A helical minibinder against a short-chain dehydrogenase from Clostridia

The starting design was a 74-residue minibinder that rested its first and fourth helices against a short-chain dehydrogenase from Clostridia.

The target sequence: MSKFEFGIIENFENDKWYSKYEPEKYNCVSVNDDTIDKIMEGYHDELAKIKTYFQTKSQEGRGIDYAGVTLIPPESLEGFLAVIKKANERLKDKELEDLVKKINEAKACGKHIICYGL

The starting binder: DRELIKEFLVALRIYDNAEEGYAEKKAVLQAIVDRIRDPVVRAALREHVDQLGEDEPSPETIEALRSIARDYLQ

This is the structural model for those sequences.
């Protein structure tokens, strides 16, 4: 059973490549990949509006990457939170409740979320 | 095939993060690819998996494999 990991980068480094798989470093919460599939299928257009970065700030992207590392900057957290909350109105998933808490934590402190895909 | 490609990505991450045992981990990747039914995706993944290092990691090949899997899943 595979899962995405969502954590907080406490001290974001602008020149760093966040390519190493080390979810324990960022106090991640896990979301089952089947749940992520439902969100990507049902909310594709909403996710595509969310500015993110792929492994490093010099690689601009949109939404979350299924197969790599996505960085969600503070300015994008409100939009990401809205998508997760909207999805969870239907899914009512405990893991998404935990993700909402993690997003709110990052948002309150003005920090990046790191998302590990598969 | 979707589940097999997810299994492939997890195994690829294990290869990517390893400090040793690259040949054994490469063999696991090859075994998963052989189970994929779609001949186009299977051939593309197999070509790159066969290029993976057995004594040291192959970063460029790993990224190519991720890209193929990503395109299928997304």
């Amino acid at each position: 059973m595979s899962k995405f990991e969502f954590g907080i980068i406490e001290n974001f480094e602008n020149d760093k490549w966040y390519s190493k798989y080390e979810p324990e470093k960022y106090n991640c919460v896990s979301v089952n990949d089947d749940t992520i599939d439902k969100i990507m299928e049902g909310y594709h257009d909403e996710l595509a509006k969310i500015k993110t970065y792929f492994q490093t700030k010099s690689q601009e992207g949109r939404g979350i990457d299924y197969a790599g590392v996505t960085l969600i900057p503070p300015e994008s957290l409100e939009g990401f939170l809205a998508v997760i909350k909207k999805a969870n109105e239907r899914l009512k998933d405990k893991e998404l409740e935990d993700l909402v808490k993690k997003i709110n934590e990052a948002k309150a402190c003005g920090k990046h979320i790191i998302c590990y895909g598969l | 095939d979707r589940e097999l490609i997810k299994e492939f990505l997890v195994a690829l991450r294990i290869y990517d993060n390893a400090e040793e045992g690259y040949a054994e981990k490469k063999a696991v990747l090859q075994a998963i690819v052989d189970r994929i039914r779609d001949p186009v995706v299977r051939a593309a993944l197999r070509e790159h998996v066969d290029q993976l290092g057995e004594d040291e990691p192959s970063p460029e090949t790993i990224e190519a494999l991720r890209s193929i899997a990503r395109d299928y899943l997304q």

On helix 1, the binder's R2 and K6 faced the target's acidic patch of D33, D34 and D37, while L9 and R13 lay against target loops at A67, L118 and Y21. From helix 4 and the tail, R66, R70, L73 and Q74 met the target loop spanning I64 to A67. All structures and binding effects here came from model predictions, and experiments might show something different.

Round 1. We began with R13H and R66E. The binder's R13 had rested on the target's Y21 and hydrogen-bonded to its G117 backbone, and R66 had leaned on the target's A67. The result was a large predicted loss, with no reliable placement of the binder. Histidine may have lacked the reach, and glutamate brought negative charge toward an already acidic surface.

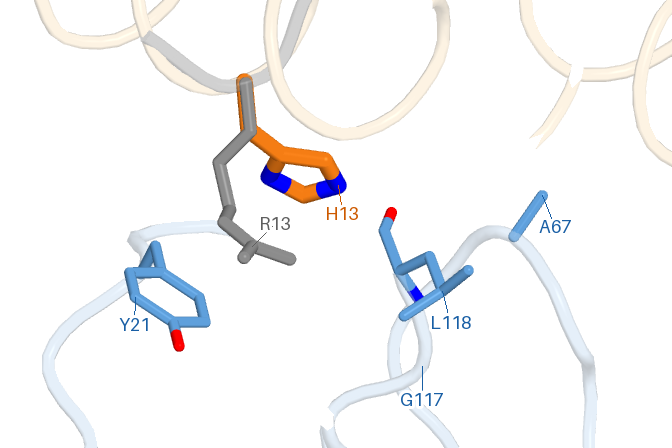
R13H overlaid on the earlier pose near the target's Y21, G117 and L118, with the old side chain gray, the new one orange and target residues blue. Each close-up shows one of several predicted models, with close polar atoms joined by dashes; only those that persist from model to model count as bonds in the text.

Round 2. Next came E3R and I14E. E3 had sat close to the like charge of the target's D34, while I14 had no lasting target contact. The modelled interface improved, and this became the current lead. R3 only grazed D34 and E14 stayed off the target, so relief of charge repulsion was the likeliest explanation, though the changes were not separated.

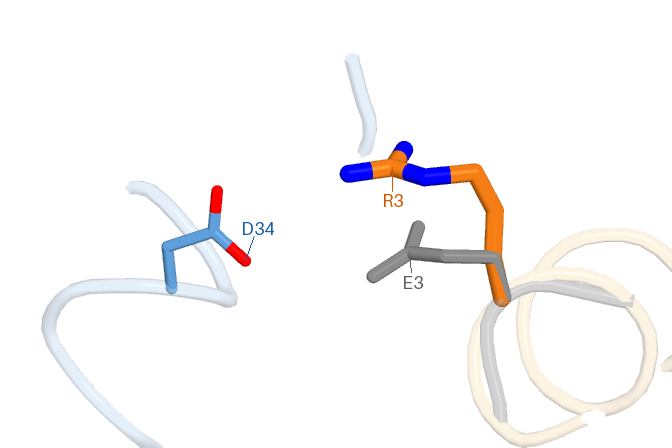
E3R beside the target's D34.

Round 3. N17H altered a residue that just brushed the target's Y21, and R70K one that lay against the target's D65 and A67, forming a salt bridge with D65. The pair was predicted to diminish binding. H17 now rested on Y21, and the binder's R13 picked up the target's L118. K70 kept the bridge and A67 but no longer packed against D65, perhaps missing arginine's broad, flat tip.

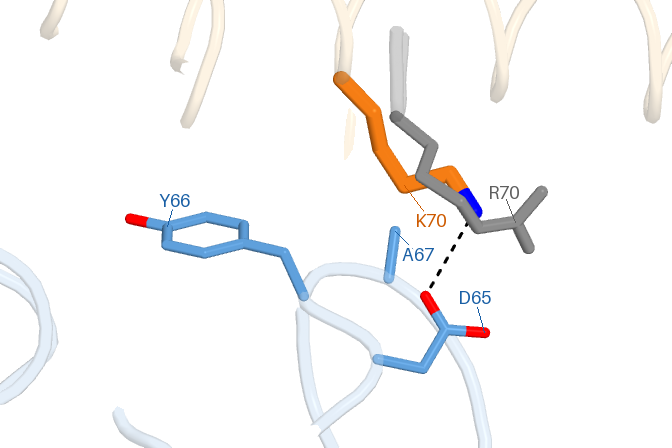
R70K with the target's D65, Y66 and A67.

Round 4. K6I was paired with R13V. K6 had formed salt bridges with the target's D33, D34 and D37 and touched its Y66 and L118, while R13 lay on its Y21. This variant was expected to be a much weaker binder, and it found no dependable pose. Short, branched hydrocarbons could presumably replace neither the charge nor the length of the originals.

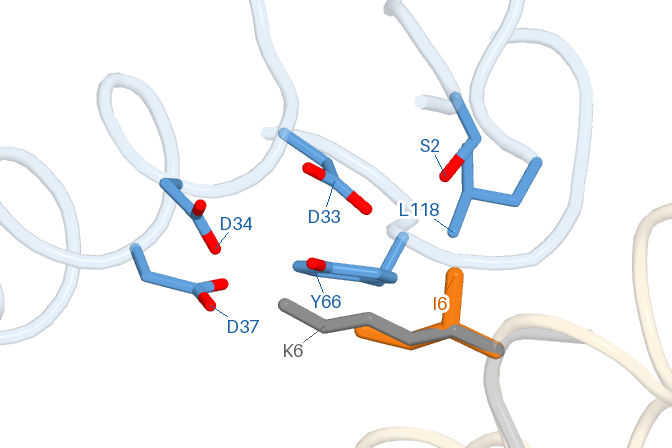
K6I overlaid on the earlier pose, among the target's D33, D34, D37, Y66 and L118.

Round 5. This round combined R3E, L9M, R13E and R66K. On the target, R3 had grazed D34, L9 had covered A67 and L118, R13 had rested on Y21, and R66 had skimmed A67. The modelled interface deteriorated sharply, leaving the binder's position uncertain. The charge reversals were natural suspects, especially as one restored the glutamate next to D34.

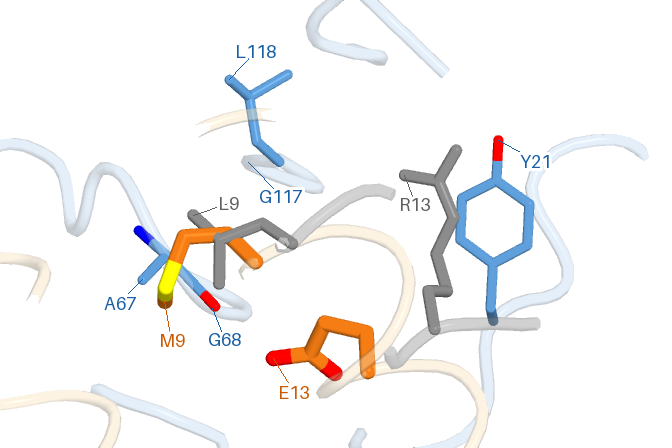
L9M and R13E near the target's Y21, A67, G117 and L118.

Round 6. The changes were R2M, R3K and N17T. R2 had made a salt bridge with the target's D37, while R3 and N17 lightly touched its D34 and Y21, respectively. Together they were predicted to destabilize the complex. Neither M2 nor K3 held a steady contact, and T17 still only brushed Y21. Weaker attraction to the acidic patch probably contributed.

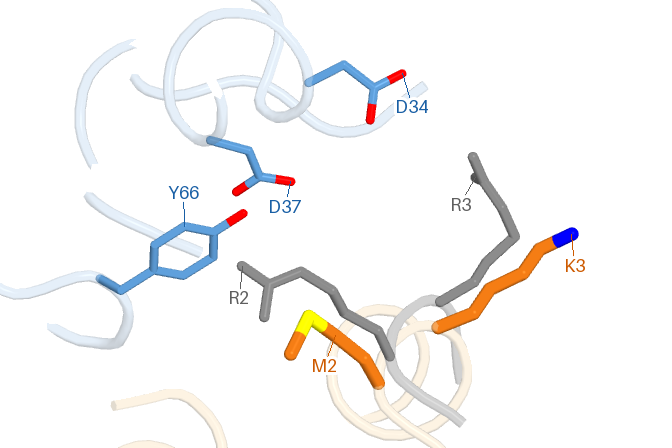
R2M and R3K with the target's D34, D37 and Y66.

Round 7. We then had R2K, R13K, N17D and Q74S. R2 had paired with the target's D37, R13 and N17 had met its Y21, and Q74 had rested on its Y66 and hydrogen-bonded to its I64 and Y66 backbone. A large predicted loss followed. Yet K2 kept the salt bridge, K13 reached Y21, L118 and the G117 backbone, and D17 lay on Y21. Only S74 lost its hold, so the shortened tail residue may have mattered, as may the new negative charge at 17.

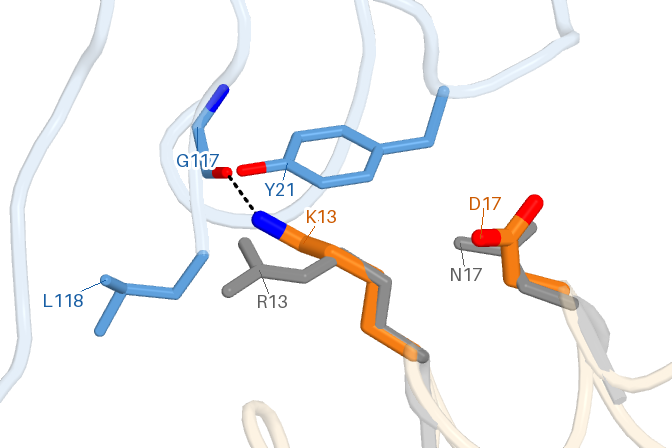
R13K and N17D near the target's Y21, G117 and L118.

Round 8. R2N, V10I and L73G came together. R2 had bridged to the target's D37, V10 had grazed its S2, and L73 had leaned on its Y66. They were predicted to diminish binding greatly, and no convincing pose emerged. Asparagine could not form a salt bridge, and glycine offered the tyrosine no side chain and may have loosened the end of helix 4.

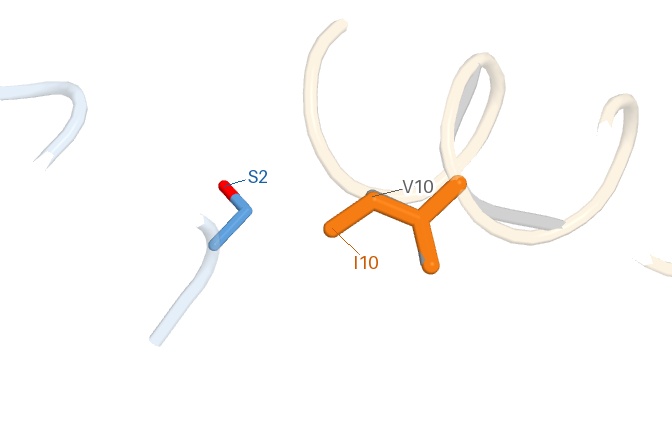
V10I overlaid on the earlier pose beside the target's S2.

Round 9. Here the changes were E7D, N17Q and Q74L. E7 had no steady partner, N17 skimmed the target's Y21, and Q74 held the target's Y66 and the nearby backbone. This was a predicted gain, and it became the current lead. Q17 hydrogen-bonded to the target's S19 and Y21 backbone and settled against its K20 and Y21, suggesting that one extra carbon brought the amide within reach. That may have outweighed losses elsewhere: L74 only brushed the target's M40 and Y66, and R70 stopped packing on the target's D65, though their salt bridge remained. D7 stayed clear of the target.

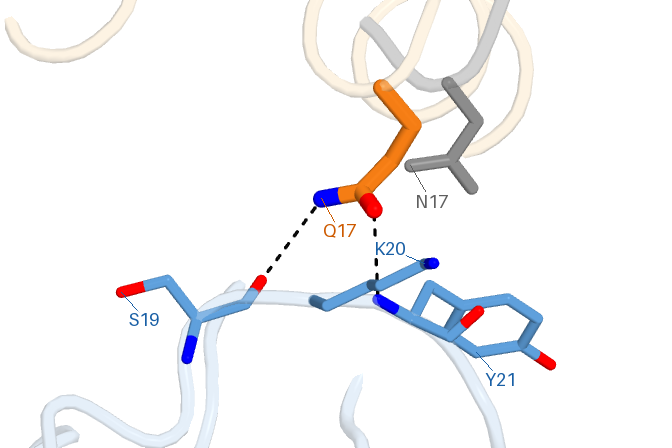
N17Q with the target's S19, K20 and Y21.

Round 10. The next set was R2Q, V10E, R70F and L73W. R2 and R70 had bridged to the target's D37 and D65, respectively, V10 had grazed its S2 and L118, and L73 had rested on its Y66. The complex was predicted to be strongly destabilized, with no trustworthy pose. Removing positive charges while adding a negative one likely suited this acidic site poorly.

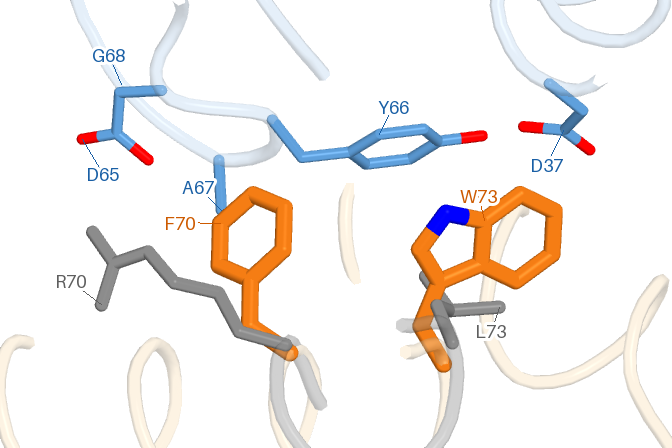
R70F and L73W overlaid on the earlier pose near the target's D65, Y66 and A67.

Round 11. R2Y, R3N, K6H and R70Y all replaced basic residues. R2 and K6 had engaged the target's acidic patch, R3 had brushed its M1 and D34, and R70 had paired with its D65. The expectation was a far weaker binder, which could not be placed with confidence. These largely neutral replacements could hydrogen-bond, but that was probably a poor substitute for charge pairing.

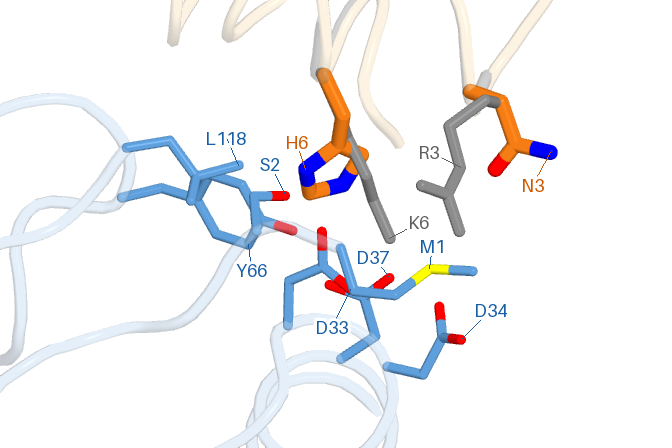
K6H and R3N overlaid on the earlier pose around the target's D33, D34 and D37.

Round 12. This variant carried L9I, R13H, R66P and L74Y. On the target, L9 had covered A67 and L118, R13 had held Y21 and the G117 backbone, R66 had hydrogen-bonded to the A67 backbone, and L74 had skimmed M40 and Y66. The modelled interface deteriorated badly, and no clear pose remained. Proline could have distorted helix 4, although R13H had also featured in an earlier large loss.

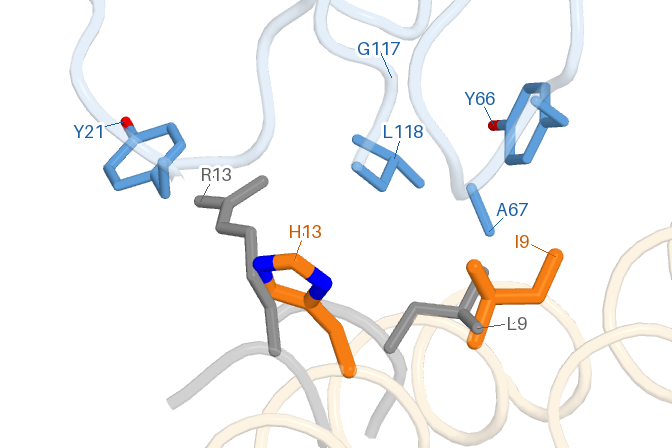
L9I and R13H near the target's Y21, A67, G117 and L118.

Round 13. The binder received I5V, A64I, S67D and L73I. Of the old residues, only L73 steadily touched the target, at Y66. The set was predicted to boost binding and became the current lead. I73 still lay on Y66 and the other new residues stayed off the target, so their own contacts did not explain the gain. A subtle repositioning was possible, since in this design R3 formed salt bridges with the target's D33 and D34, L9 reached its Y66, and L74 sat more firmly on its M40 and Y66.

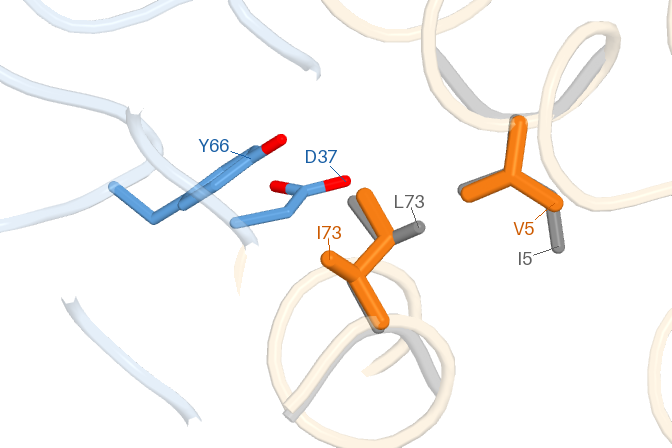
L73I and I5V with the target's D37 and Y66.

Round 14. L9F, Q17V and L74W followed. L9 had covered the target's Y66, A67 and L118, Q17 had gripped its S19 to Y21 loop, and L74 had lain on its M40 and Y66. The outcome was a large predicted loss. F9 kept the same partners and W74 added the target's H44, but V17 barely reached Y21. Losing glutamine's hydrogen bonds was the most visible cost, and the larger rings may also have fitted less well.

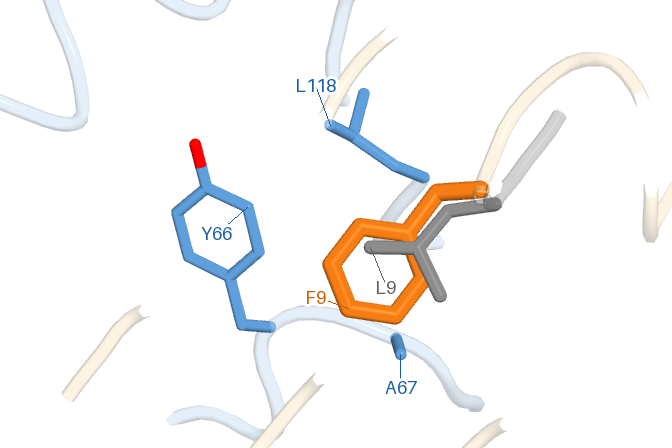
L9F against the target's Y66, A67 and L118.

Round 15. R3H and I73W changed the residues that bridged to the target's D33 and D34 and rested on its Y66, respectively. Binding was predicted to diminish steeply. H3 made no lasting contact, and while W73 stayed on Y66, the binder's L74 lost that tyrosine. The salt bridges were gone, and the bulky tryptophan may have crowded out its neighbour.

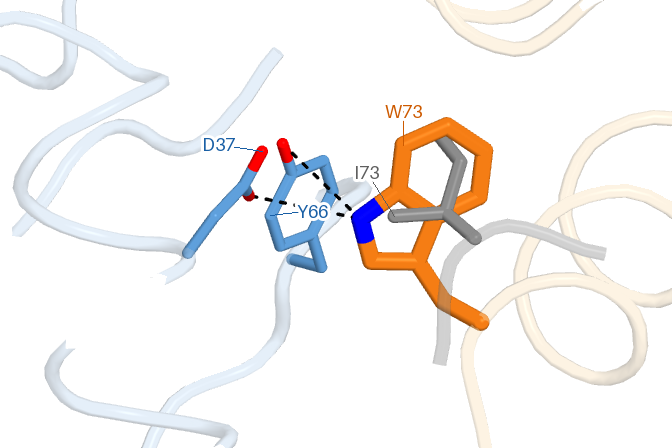
I73W with the target's D37 and Y66.

Round 16. R3N, K6L and V10K all fell on helix 1. R3 and K6 had paired with the target's acidic patch, and V10 had brushed its S2 and L118. This was expected to be a much weaker binder, and its pose was unresolved. A lysine one turn along apparently could not make up for charges removed right beside the aspartates.

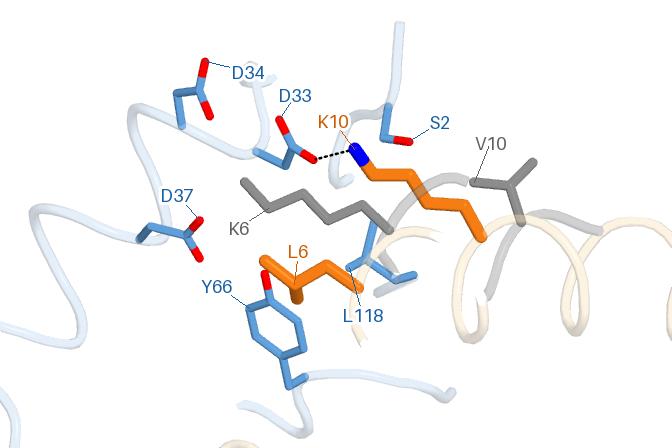
K6L and V10K near the target's S2, D33, D34, D37 and L118.

Round 17. Then came R3A, K6R and Q17K. R3 and K6 had bridged to the target's aspartates, and Q17 had hydrogen-bonded to its S19 and Y21 backbone. The modelled interface deteriorated severely, with no reliable pose. Keeping a positive charge at 6 was thus not enough in this combination. Arginine may have fitted poorly there, or losing R3 and Q17 may have been sufficient.

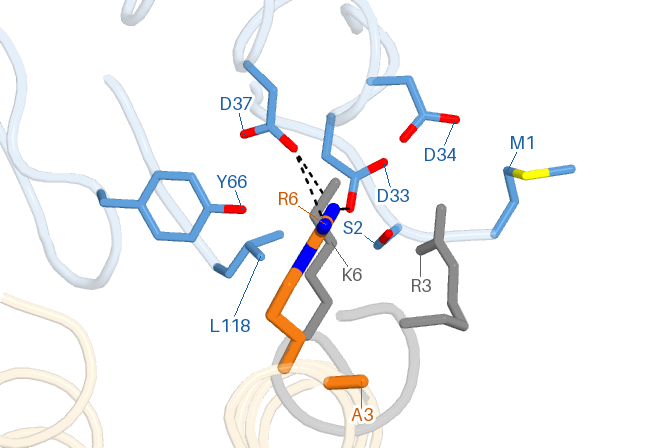
K6R and R3A around the target's D33, D34 and D37.

Round 18. L9E and L74T replaced leucines, the first lying on the target's Y66, A67 and L118 and the second on its M40 and Y66. They were predicted to destabilize the complex greatly, and the binder had no settled position. Glutamate would have pressed a charge against a nonpolar surface, while threonine offered less hydrocarbon to cover the target.

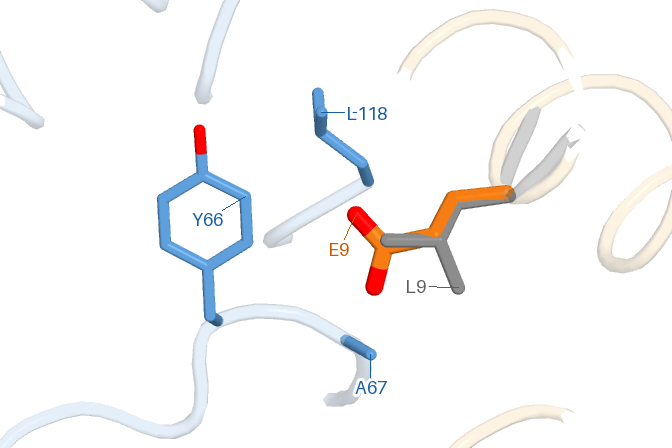
L9E overlaid on the earlier pose against the target's Y66, A67 and L118.

The best design overall was the lead from round 13, carrying E3R, I5V, E7D, I14E, N17Q, A64I, S67D, L73I and Q74L. It had a confidently modelled interface and was expected to be a much stronger binder than the start.

The final binder: DRRLVKDFLVALREYDQAEEGYAEKKAVLQAIVDRIRDPVVRAALREHVDQLGEDEPSPETIEILRDIARDYIL

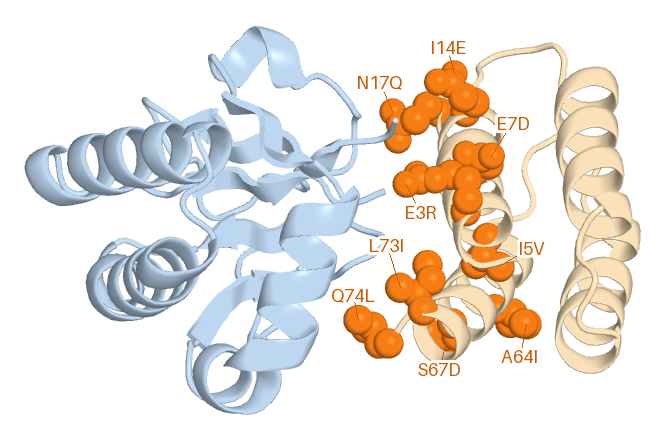
The whole final complex, with the target pale blue, the binder pale orange and side chains that differ from the start as orange spheres.

So what did this target want? Every round combined changes, so preferences at single positions remained inferences. The predictions favored positive charge facing its aspartates: the binder's R2, R3 and K6 at D33, D34 and D37, and R70 at D65. They favored long hydrogen-bonding side chains for its loop backbone, with the binder's R13 at G117, Q17 at S19 and Y21, and R66 at A67. Around the target's Y66, A67, L118 and M40, they favored medium-sized aliphatic residues, namely the binder's L9, I73 and L74.

The predictions argued against neutralizing or reversing those charges, shortening the side chains that reached the backbone, and putting polar residues or bulky aromatic rings at the aliphatic positions. Glycine and proline in helix 4 also appeared only in large predicted losses. Even swapping lysine and arginine never featured in a predicted gain, suggesting that this surface selected for reach and shape as well as charge.